Q: How does the starting antibody Fv sit on its target, an ArsR family transcriptional regulator from Pseudomonadota?

The target sequence is MTYSESVAADRRLLILRALRESHEYTAAARLLRVFLGSFGRPVSADLVESELAWLAEQGLVTIRAGGETIATLTPRGADAANGLTRVPGVRRPEPGE

The starting design is VH: QVQLQESGPGLVKPSETLSLTCTVSGFISYLDDFHWVRQAPGKGLEWLGVILLTGRTNYNTPFTSRLTISVDTSKNQFSLKLSSVTAADTAVYYCARERLLAIDHWGQGTLVTVSS VL: EIVLTQSPDFQSVTPKEKVTITCRASQSDDLIVHWYQQKPDQSPKLLIKHTSTLQSGIPSRFSGSGSGTDFTLTINSLEAEDAATYYCQQVTEYPNTFGQGTKLEIK

The two are predicted to dock like this:
């Protein structure tokens, strides 16, 4: 796994876990971007949109397009966030995380 | 379920260093950040800074030269040191837990008085 | 640094009335704002997170709204227990900042 792939895998897990903690498992892409930046992972708006699209292709989130992209965690996405399923491209949480 | 408790001396002399500890019990997630916020008597809330479990910090601008926030993850403790205090630093000091950008749990606060 | 200015600083209010508190930011139109309630000698308590999401356990008479630089907290039918000081907070940028506070008293 390259460094770039490892960084992306970690960022994707962080997005899934943020959604898990969100009201109705739902958050706007803008909120997720601010959250990632606060955790030392500043990223462009375009990158967050790209990550959400990728997560949606994997069945881990659903997205609702409009003026602002809204992501909702799926049951499979929650399993990945909890380490109950393995998804290539998403970091698995360590025990105790 | 998370609980926060501030501790430290309630009286500090001018020019000395104010030192406080926040002890966190209950469930802690790697998504949690910990803040220090103070409130001078009869005044509003003033954000001092934040620390992540990684040790990364961000400080409010007026305090960047005097404030140090640190973490001891083995003890679930966060510390605040504010050097060169004056009477203007007299306040109730709170530690608080942030999750998803919102501070949803606060300690009870501890009054620190700066007086000669 | 983003300065938050609340209005009014103080308001004396009759029970059952609707109360609106405003929070205006000095810059940026992409803010995320939270609202806190603080009663005398108590720690602050989160009411509204992420501009408009009601925190668990908070009565539904409280609501938040806003975008850009203008945000509001609304108490739709004031109760005596709502006498407190209210603060907005922006968390989009460091340093995080609080408004100066709005004190509500019951007539």
């Amino acid at each position: 796994m390259t460094y770039s792939e490892s960084v992306a895998a970690d960022r994707r897990l962080l997005i899934l876990r943020a959604l898990r903690e969100s009201h109705e498992y739902t958050a706007a892409a803008r909120l997720l971007r601010v959250f990632l930046g606060s955790f030392g992972r500043p990223v462009s708006a375009d990158l967050v949109e790209s990550e959400l699209a990728w997560l949606a292709e994997q069945g881990l989130v659903t997205i609702r397009a409009g003026g602002e992209t809204i992501a909702t965690l799926t049951p499979r996405g929650a399993d990945a966030a909890n380490g109950l399923t393995r998804v290539p491209g998403v970091r698995r949480p360590e025990p105790g995380e | 379920q998370v609980q926060l408790q501030e501790s430290g001396p309630g009286l500090v002399k001018p020019s000395e260093t104010l030192s406080l500890t926040c002890t966190v019990s209950g469930f802690i997630s790697y998504l949690d950040d910990f803040h220090w916020v103070r409130q001078a008597p009869g005044k509003g809330l003033e954000w001092l800074g934040v620390i992540l479990l990684t040790g990364r910090t961000n400080y409010n601008t007026p305090f960047t030269s005097r404030l140090t926030i640190s973490v001891d993850t083995s003890k679930n403790q966060f510390s605040l040191k504010l050097s060169s205090v004056t009477a203007a630093d007299t306040a109730v000091y709170y530690c608080a837990r942030e999750r998803l950008l919102a501070i949803d749990h606060w300690g009870q606060g501890t009054l620190v008085t700066v007086s000669s | 640094e983003i300065v938050l200015t609340q209005s009014p600083d103080f308001q004396s209010v009759t029970p059952k009335e609707k109360v609106t508190i405003t929070c205006r930011a000095s810059q940026s139109d992409d803010l995320i704002v939270h609202w806190y309630q603080q009663k005398p000698d108590q720690s602050p308590k989160l009411l509204i997170k992420h501009t408009s999401t009601l925190q668990s356990g908070i009565p539904s008479r409280f609501s938040g709204s806003g975008s850009g630089t203008d945000f509001t907290l609304t108490i739709n039918s004031l109760e005596a227990e709502d006498a407190a000081t209210y603060y907005c907070q922006q968390v989009t940028e460091y340093p995080n900042t609080f408004g100066q506070g709005t004190k509500l008293e019951i007539k």

A: Every pose and outcome here comes from structure prediction, with no binding measured. Numbering runs sequentially along each chain rather than following an antibody scheme.

The Fv covers a mostly helical surface. In CDR-H3, heavy L100 and L101 rest against a patch around target A18, V34 and F35, while heavy R99 forms a salt bridge with target E21. Heavy Y30 and L31 meet target R17, and heavy L31, D33 and L52 gather around target F39. Light D30 makes a backbone hydrogen bond to target R30, light I32 and H50 touch target L31, and light T53 lies against target H23.

Q: What happens in the first trial, heavy L31F + heavy L100Y?

A: Predicted binding is greatly reduced. Both leucines originally touch target F35, so two aromatic rings may crowd that area. The variant has no reliable pose in which to check this.

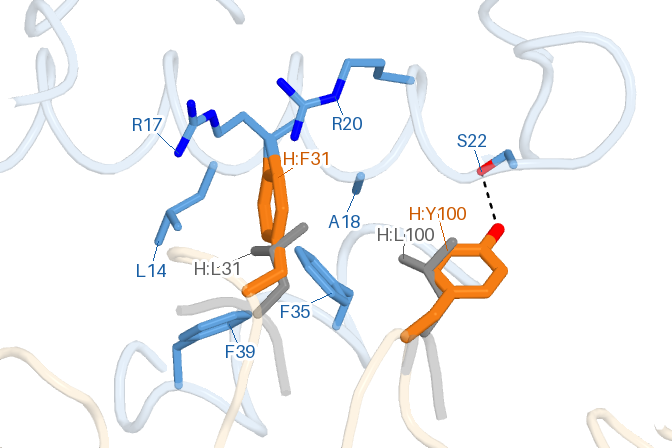
Heavy L31F + L100Y are shown near target R17, A18, F35 and F39, with old side chains gray, new ones orange and target residues blue. Dashes in these pictures mark polar contacts in a single prediction; only those that persist from model to model count as bonds in the text.

Q: And heavy I28M + heavy L100I, again from the start?

A: The pair scores above the start and becomes the working design. Heavy I100 keeps target A18, E21 and F35 but releases S22. Nearby, heavy L101 gains target L31, and heavy L31 loses target F35. Heavy position 28 has no stable contact either way. Isoleucine's branching may suit the patch, though neither mutation is tested alone.

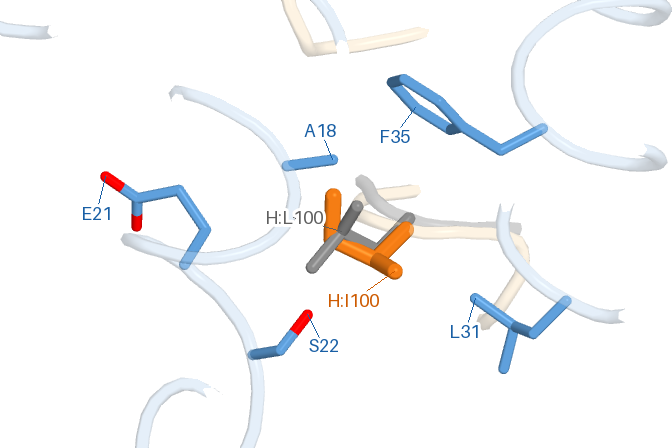
Heavy L100I is shown with target A18, E21, S22 and F35.

Q: What about heavy Y30Q + heavy L31I + light I32W?

A: Computed binding goes down. Heavy Q30 still meets target E97, heavy I31 adds target F35, and light W32 adds target R30. However, heavy D33 loses target F39 and heavy I100 loses target E21, suggesting that the new shapes disturb their neighbours.

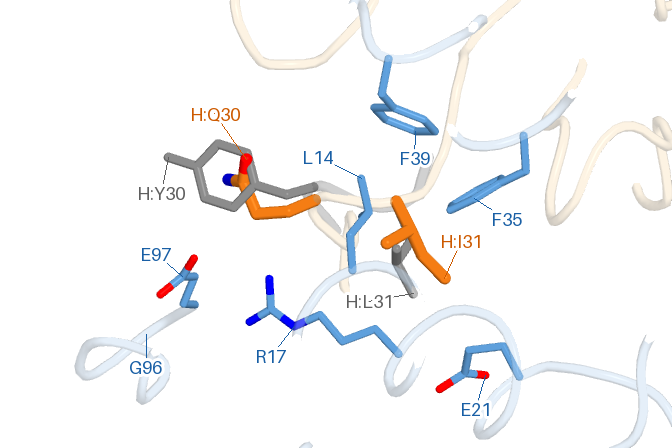
Heavy Y30Q + L31I appear with target R17, E21, F35 and E97.

Q: How does heavy L101W + light H50Y + light Y94N fare?

A: It underperforms badly in silico. In the working design, heavy L101 nestles against target L31, V34 and F35, light H50 shares target L31, and light Y94 grazes target S38. The variant cannot be placed with confidence. Tryptophan may be too large for that central spot, but its effect isn't isolated.

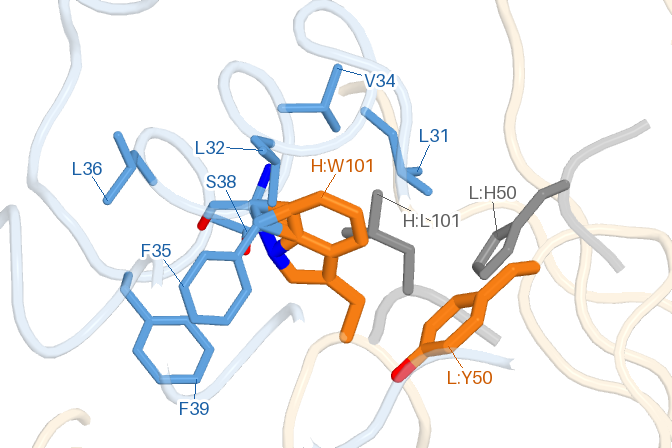
Heavy L101W + light H50Y are drawn beside target L31, V34 and F35.

Q: What does light I32V + light T53F do?

A: It is predicted to weaken binding. The shorter light V32 keeps target V34 but no longer reaches target L31, and light F53 loses target H23. Light D30 trades its backbone bond to target R30 for a salt bridge with target R33, which apparently doesn't compensate.

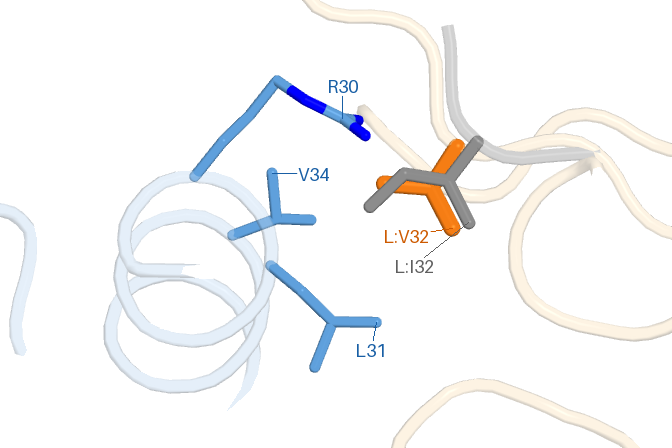
Light I32V is shown with target R30, L31 and V34.

Q: And heavy I100D + light Y94F?

A: Computed binding drops steeply, and no dependable pose emerges. Heavy I100 normally lies against target A18, E21 and F35, whereas light Y94 only brushes target S38. Aspartate is the likelier cause, since it would put a negative charge on a greasy patch beside a glutamate.

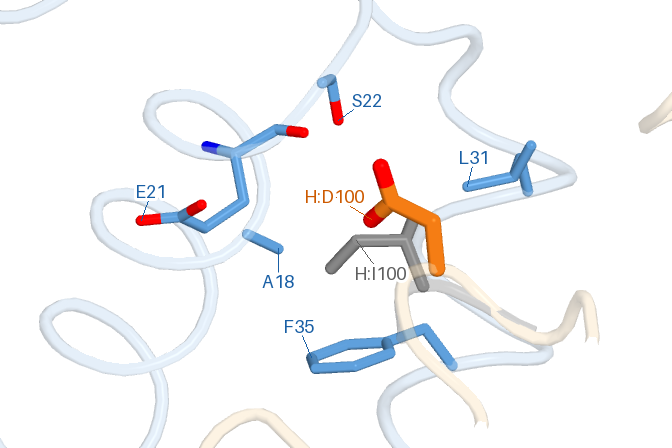
Heavy I100D is laid onto the earlier design's pose, beside target A18, E21 and F35.

Q: What comes of heavy Y30F + heavy L31F?

A: This trial scores below the working design. Both rings reach target L14, R17 and F39, widening the contact, but heavy position 30 leaves target E97 and light D30 loses its backbone bond to target R30. Touching more of the target need not mean fitting it better.

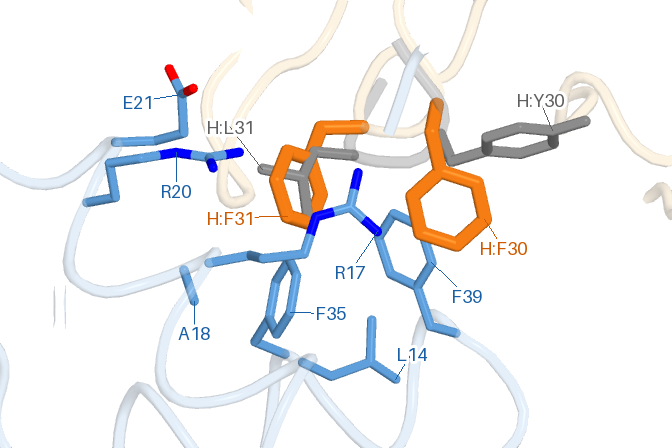
Heavy Y30F + L31F appear with target L14, R17, F35 and F39.

Q: How about heavy R56Y + light D30F?

A: Predicted binding is sharply reduced. Heavy Y56 gives up the arginine's faint contact with target G37 through G40. Light F30 leans on target R30 and V34 but lacks the backbone hydrogen bond. Removing an acid near the target's arginine may also cost some attraction.

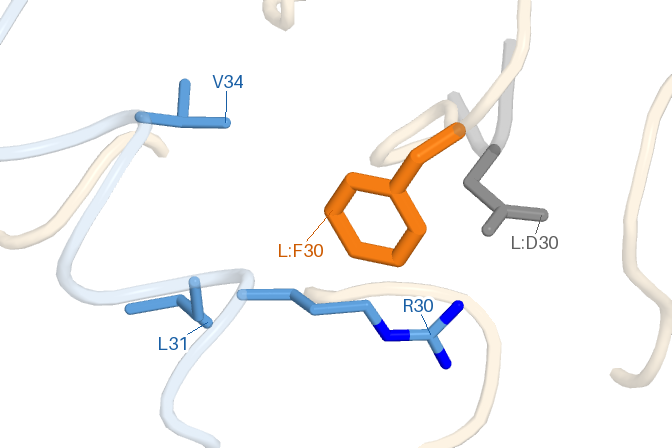
Light D30F is drawn with target R30, L31 and V34.

Q: What follows from heavy F27L + heavy D32G?

A: The pair scores far below the working design. Heavy position 27 loses target G96, and heavy position 32 loses its slight touch on target F39. The pose shifts, separating heavy Y30, L31 and D33 from target E97, R17 and F39, respectively. The original residues may support the shape of CDR-H1, which a flexible glycine could loosen.

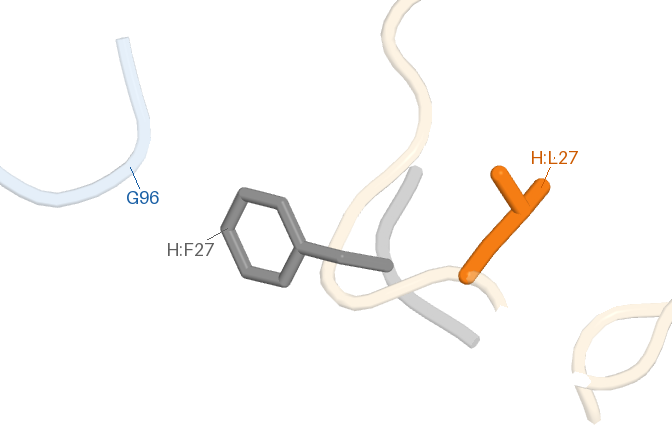
Heavy F27L is shown beside target G96.

Q: And heavy R56W + light D30R?

A: Computed binding goes down a long way. Heavy W56 settles against target G40, and light R30 retains both the contact and the backbone bond with target R30, so the contacts don't explain it. Repulsion between the two arginines is one possibility.

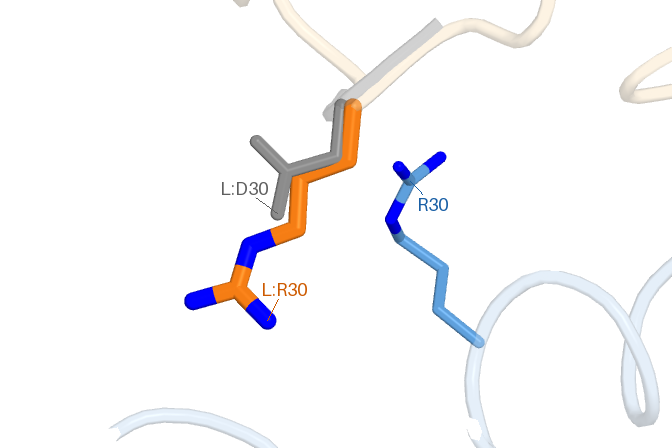
Light D30R appears beside target R30.

Q: What does heavy R56Y + light Y94F give?

A: Predicted binding is essentially unchanged, and the working design stays. Both positions lose their glancing contacts around target S38, and heavy Y30 loses target E97. Tolerance of this pair points toward light D30F and heavy I100D as the trouble in the earlier combinations.

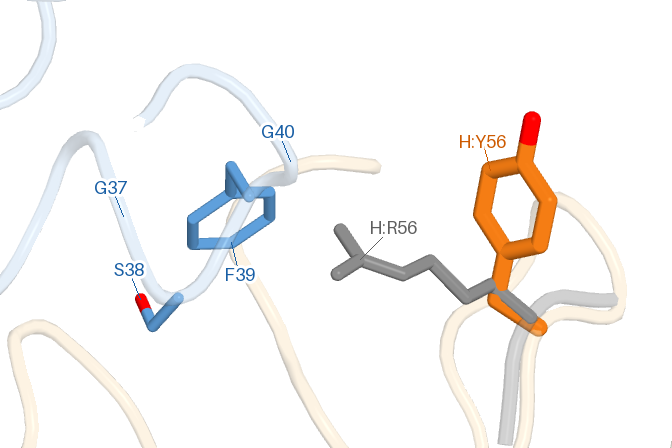
Heavy R56Y is shown with target G37, S38, F39 and G40.

Q: How does heavy R56S + light D30T compare?

A: It scores about level and isn't kept. Heavy S56 has no lasting contact, and light T30 only skims target R30, without the hydrogen bond. Neither that bond nor the negative charge seems essential, then. Small size at light position 30 better explains why aspartate and threonine are tolerated while phenylalanine and arginine appear not to be.

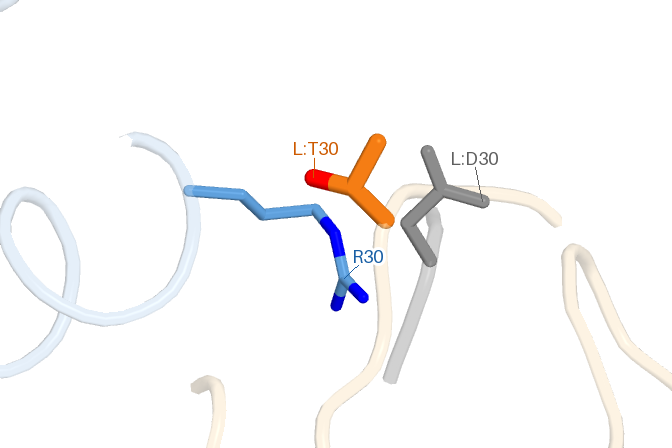
Light D30T is drawn next to target R30.

Q: What about heavy L52T + light H50L?

A: These mutations are predicted to weaken binding greatly. Heavy T52 hardly reaches target F39, which the leucine rests against. Light L50 still meets target L31, but light T53 loses target H23. Looser packing on either side could be responsible.

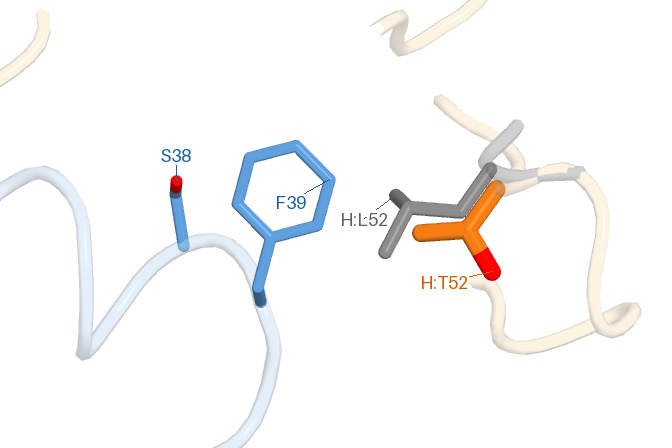
Heavy L52T appears with target S38 and F39.

Q: And heavy Y30E + light S52T + light N96Y?

A: Predicted binding is improved, and all three enter the working design. Heavy E30 gains a salt bridge with target R17 while staying against target E97, an unfavourably close like charge. The bridge may outweigh that repulsion. Neither light position contacts the target steadily before or after, but indirect contributions remain possible.

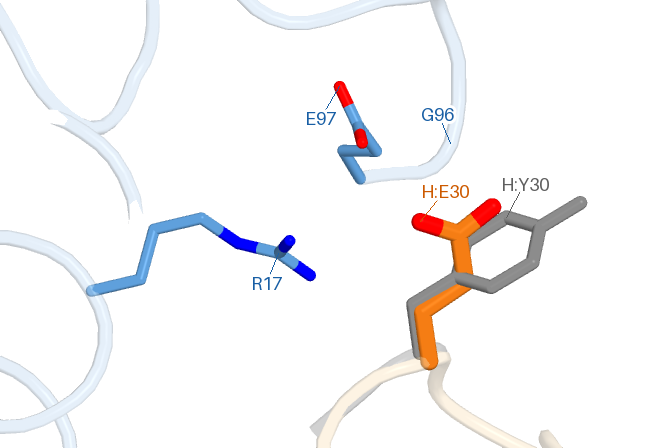
Heavy Y30E is shown with target R17, G96 and E97.

Q: What happens with heavy D33Q + light D29L?

A: The pair outperforms the working design in silico and is carried forward. Heavy D33 by now only grazes target F39, whereas glutamine rests against it and hydrogen bonds to both the backbone and side chain of target S38. Heavy R56 also closes onto target G40. Glutamine's longer reach and ability to donate hydrogen bonds plausibly help, although light D29L, with no steady contact either way, may contribute.

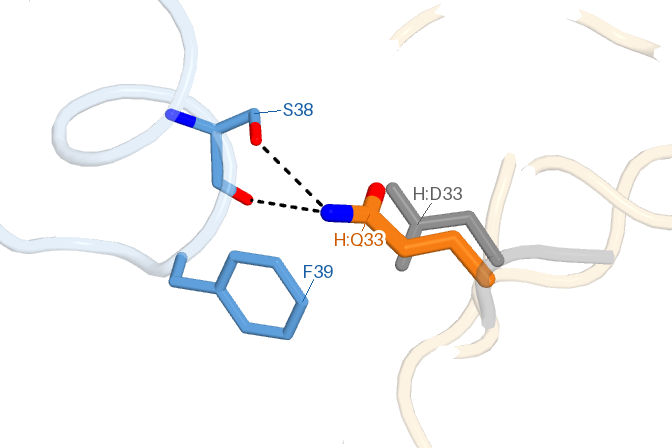
Heavy D33Q is drawn beside target S38 and F39.

Q: How does heavy E30M + light Y94I do?

A: Computed binding holds about steady, so neither is adopted. In the working design, heavy E30 touches target E97 but no longer shows the salt bridge. Methionine adds target L13, L14 and R17, heavy F27 and L31 gain contacts, and light I94 drifts from target S38. The extra packing brings no evident net benefit.

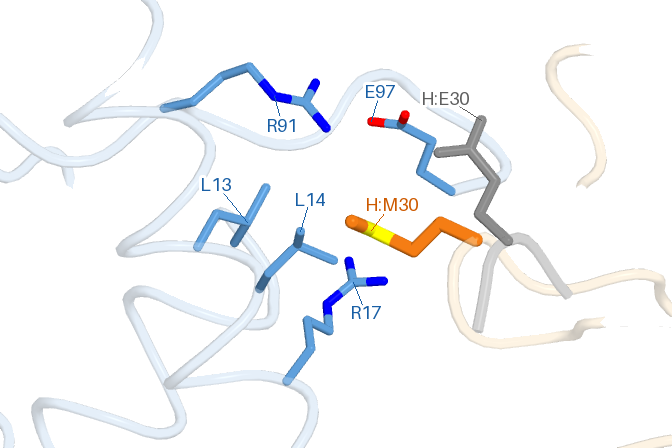
Heavy E30M appears with target L13, L14, R17 and E97.

Q: What about heavy L31F + light T53I?

A: It underperforms in silico. Heavy F31 keeps target R17 and gains L14, F35 and F39, but gives up target E21. Light I53 preserves the contact with target H23. The ring may fit less comfortably than leucine, though the light mutation could matter too.

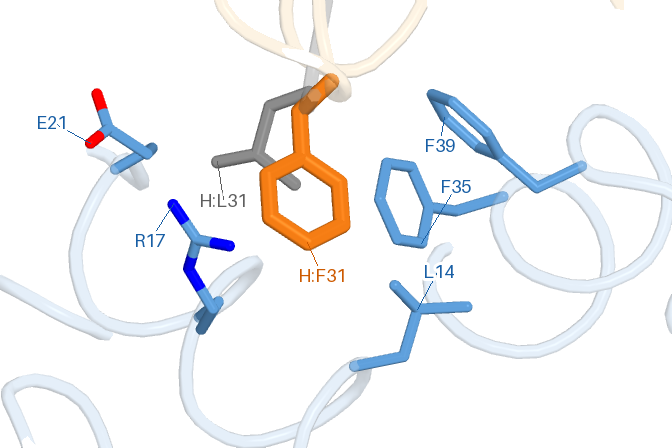
Heavy L31F is shown with target L14, R17, E21, F35 and F39.

Q: And heavy L31Y + light T92I?

A: Predicted binding is much reduced. Heavy Y31 hydrogen bonds to target R17 and reaches L14 and F39, leaving target E21, against which heavy R99 now presses. Light position 92 still just brushes target V34. Farther off, heavy R56 loses target G40 and light L31 loses a backbone bond to target R30, suggesting a disturbance across the interface.

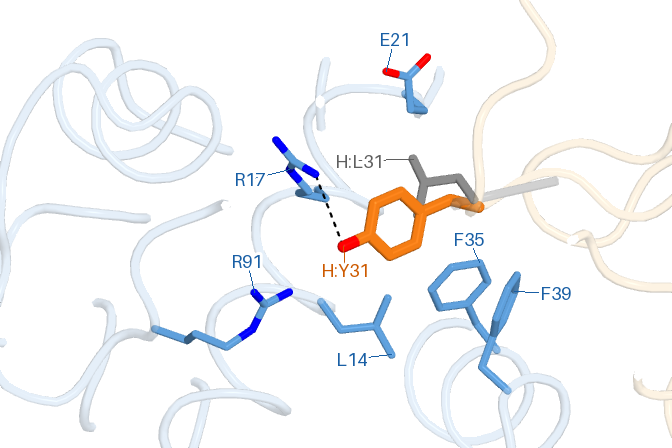
Heavy L31Y is drawn with target L14, R17, E21 and F39.

Q: Which design comes out best overall?

A: The one carrying heavy I28M + Y30E + D33Q + L100I and light D29L + S52T + N96Y. It scores far above the start, with a confidently predicted interface.

Its sequence is VH: QVQLQESGPGLVKPSETLSLTCTVSGFMSELDQFHWVRQAPGKGLEWLGVILLTGRTNYNTPFTSRLTISVDTSKNQFSLKLSSVTAADTAVYYCARERILAIDHWGQGTLVTVSS VL: EIVLTQSPDFQSVTPKEKVTITCRASQSLDLIVHWYQQKPDQSPKLLIKHTTTLQSGIPSRFSGSGSGTDFTLTINSLEAEDAATYYCQQVTEYPYTFGQGTKLEIK

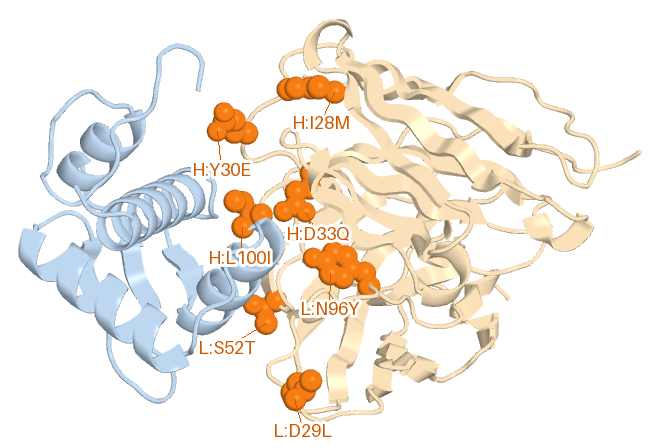
The whole final complex shows the target in pale blue and the binder in pale orange, with side chains that differ from the start as orange spheres.

Q: What does this target want from a binder?

A: The predictions favor medium-sized aliphatic side chains at the centre: heavy I100 and L101 over target F35, heavy L52 on target F39, and light I32 on target L31 and V34. They also favor leucine at heavy position 31, since every trial replacing it scores lower, though always alongside other mutations.

Around that core, they favor heavy R99 pairing with target E21, heavy Q33 bonding to target S38, a small residue at light position 30, and light H50 and T53 against target L31 and H23. Heavy position 30 accepts glutamate or methionine, and heavy 56 and light 94 seem tolerant.

As far as combined mutations can show, the things to avoid are large rings or a negative charge in the core, bulk at light position 30, shorter side chains at heavy 52 or light 32, and disturbing heavy F27 and D32 together.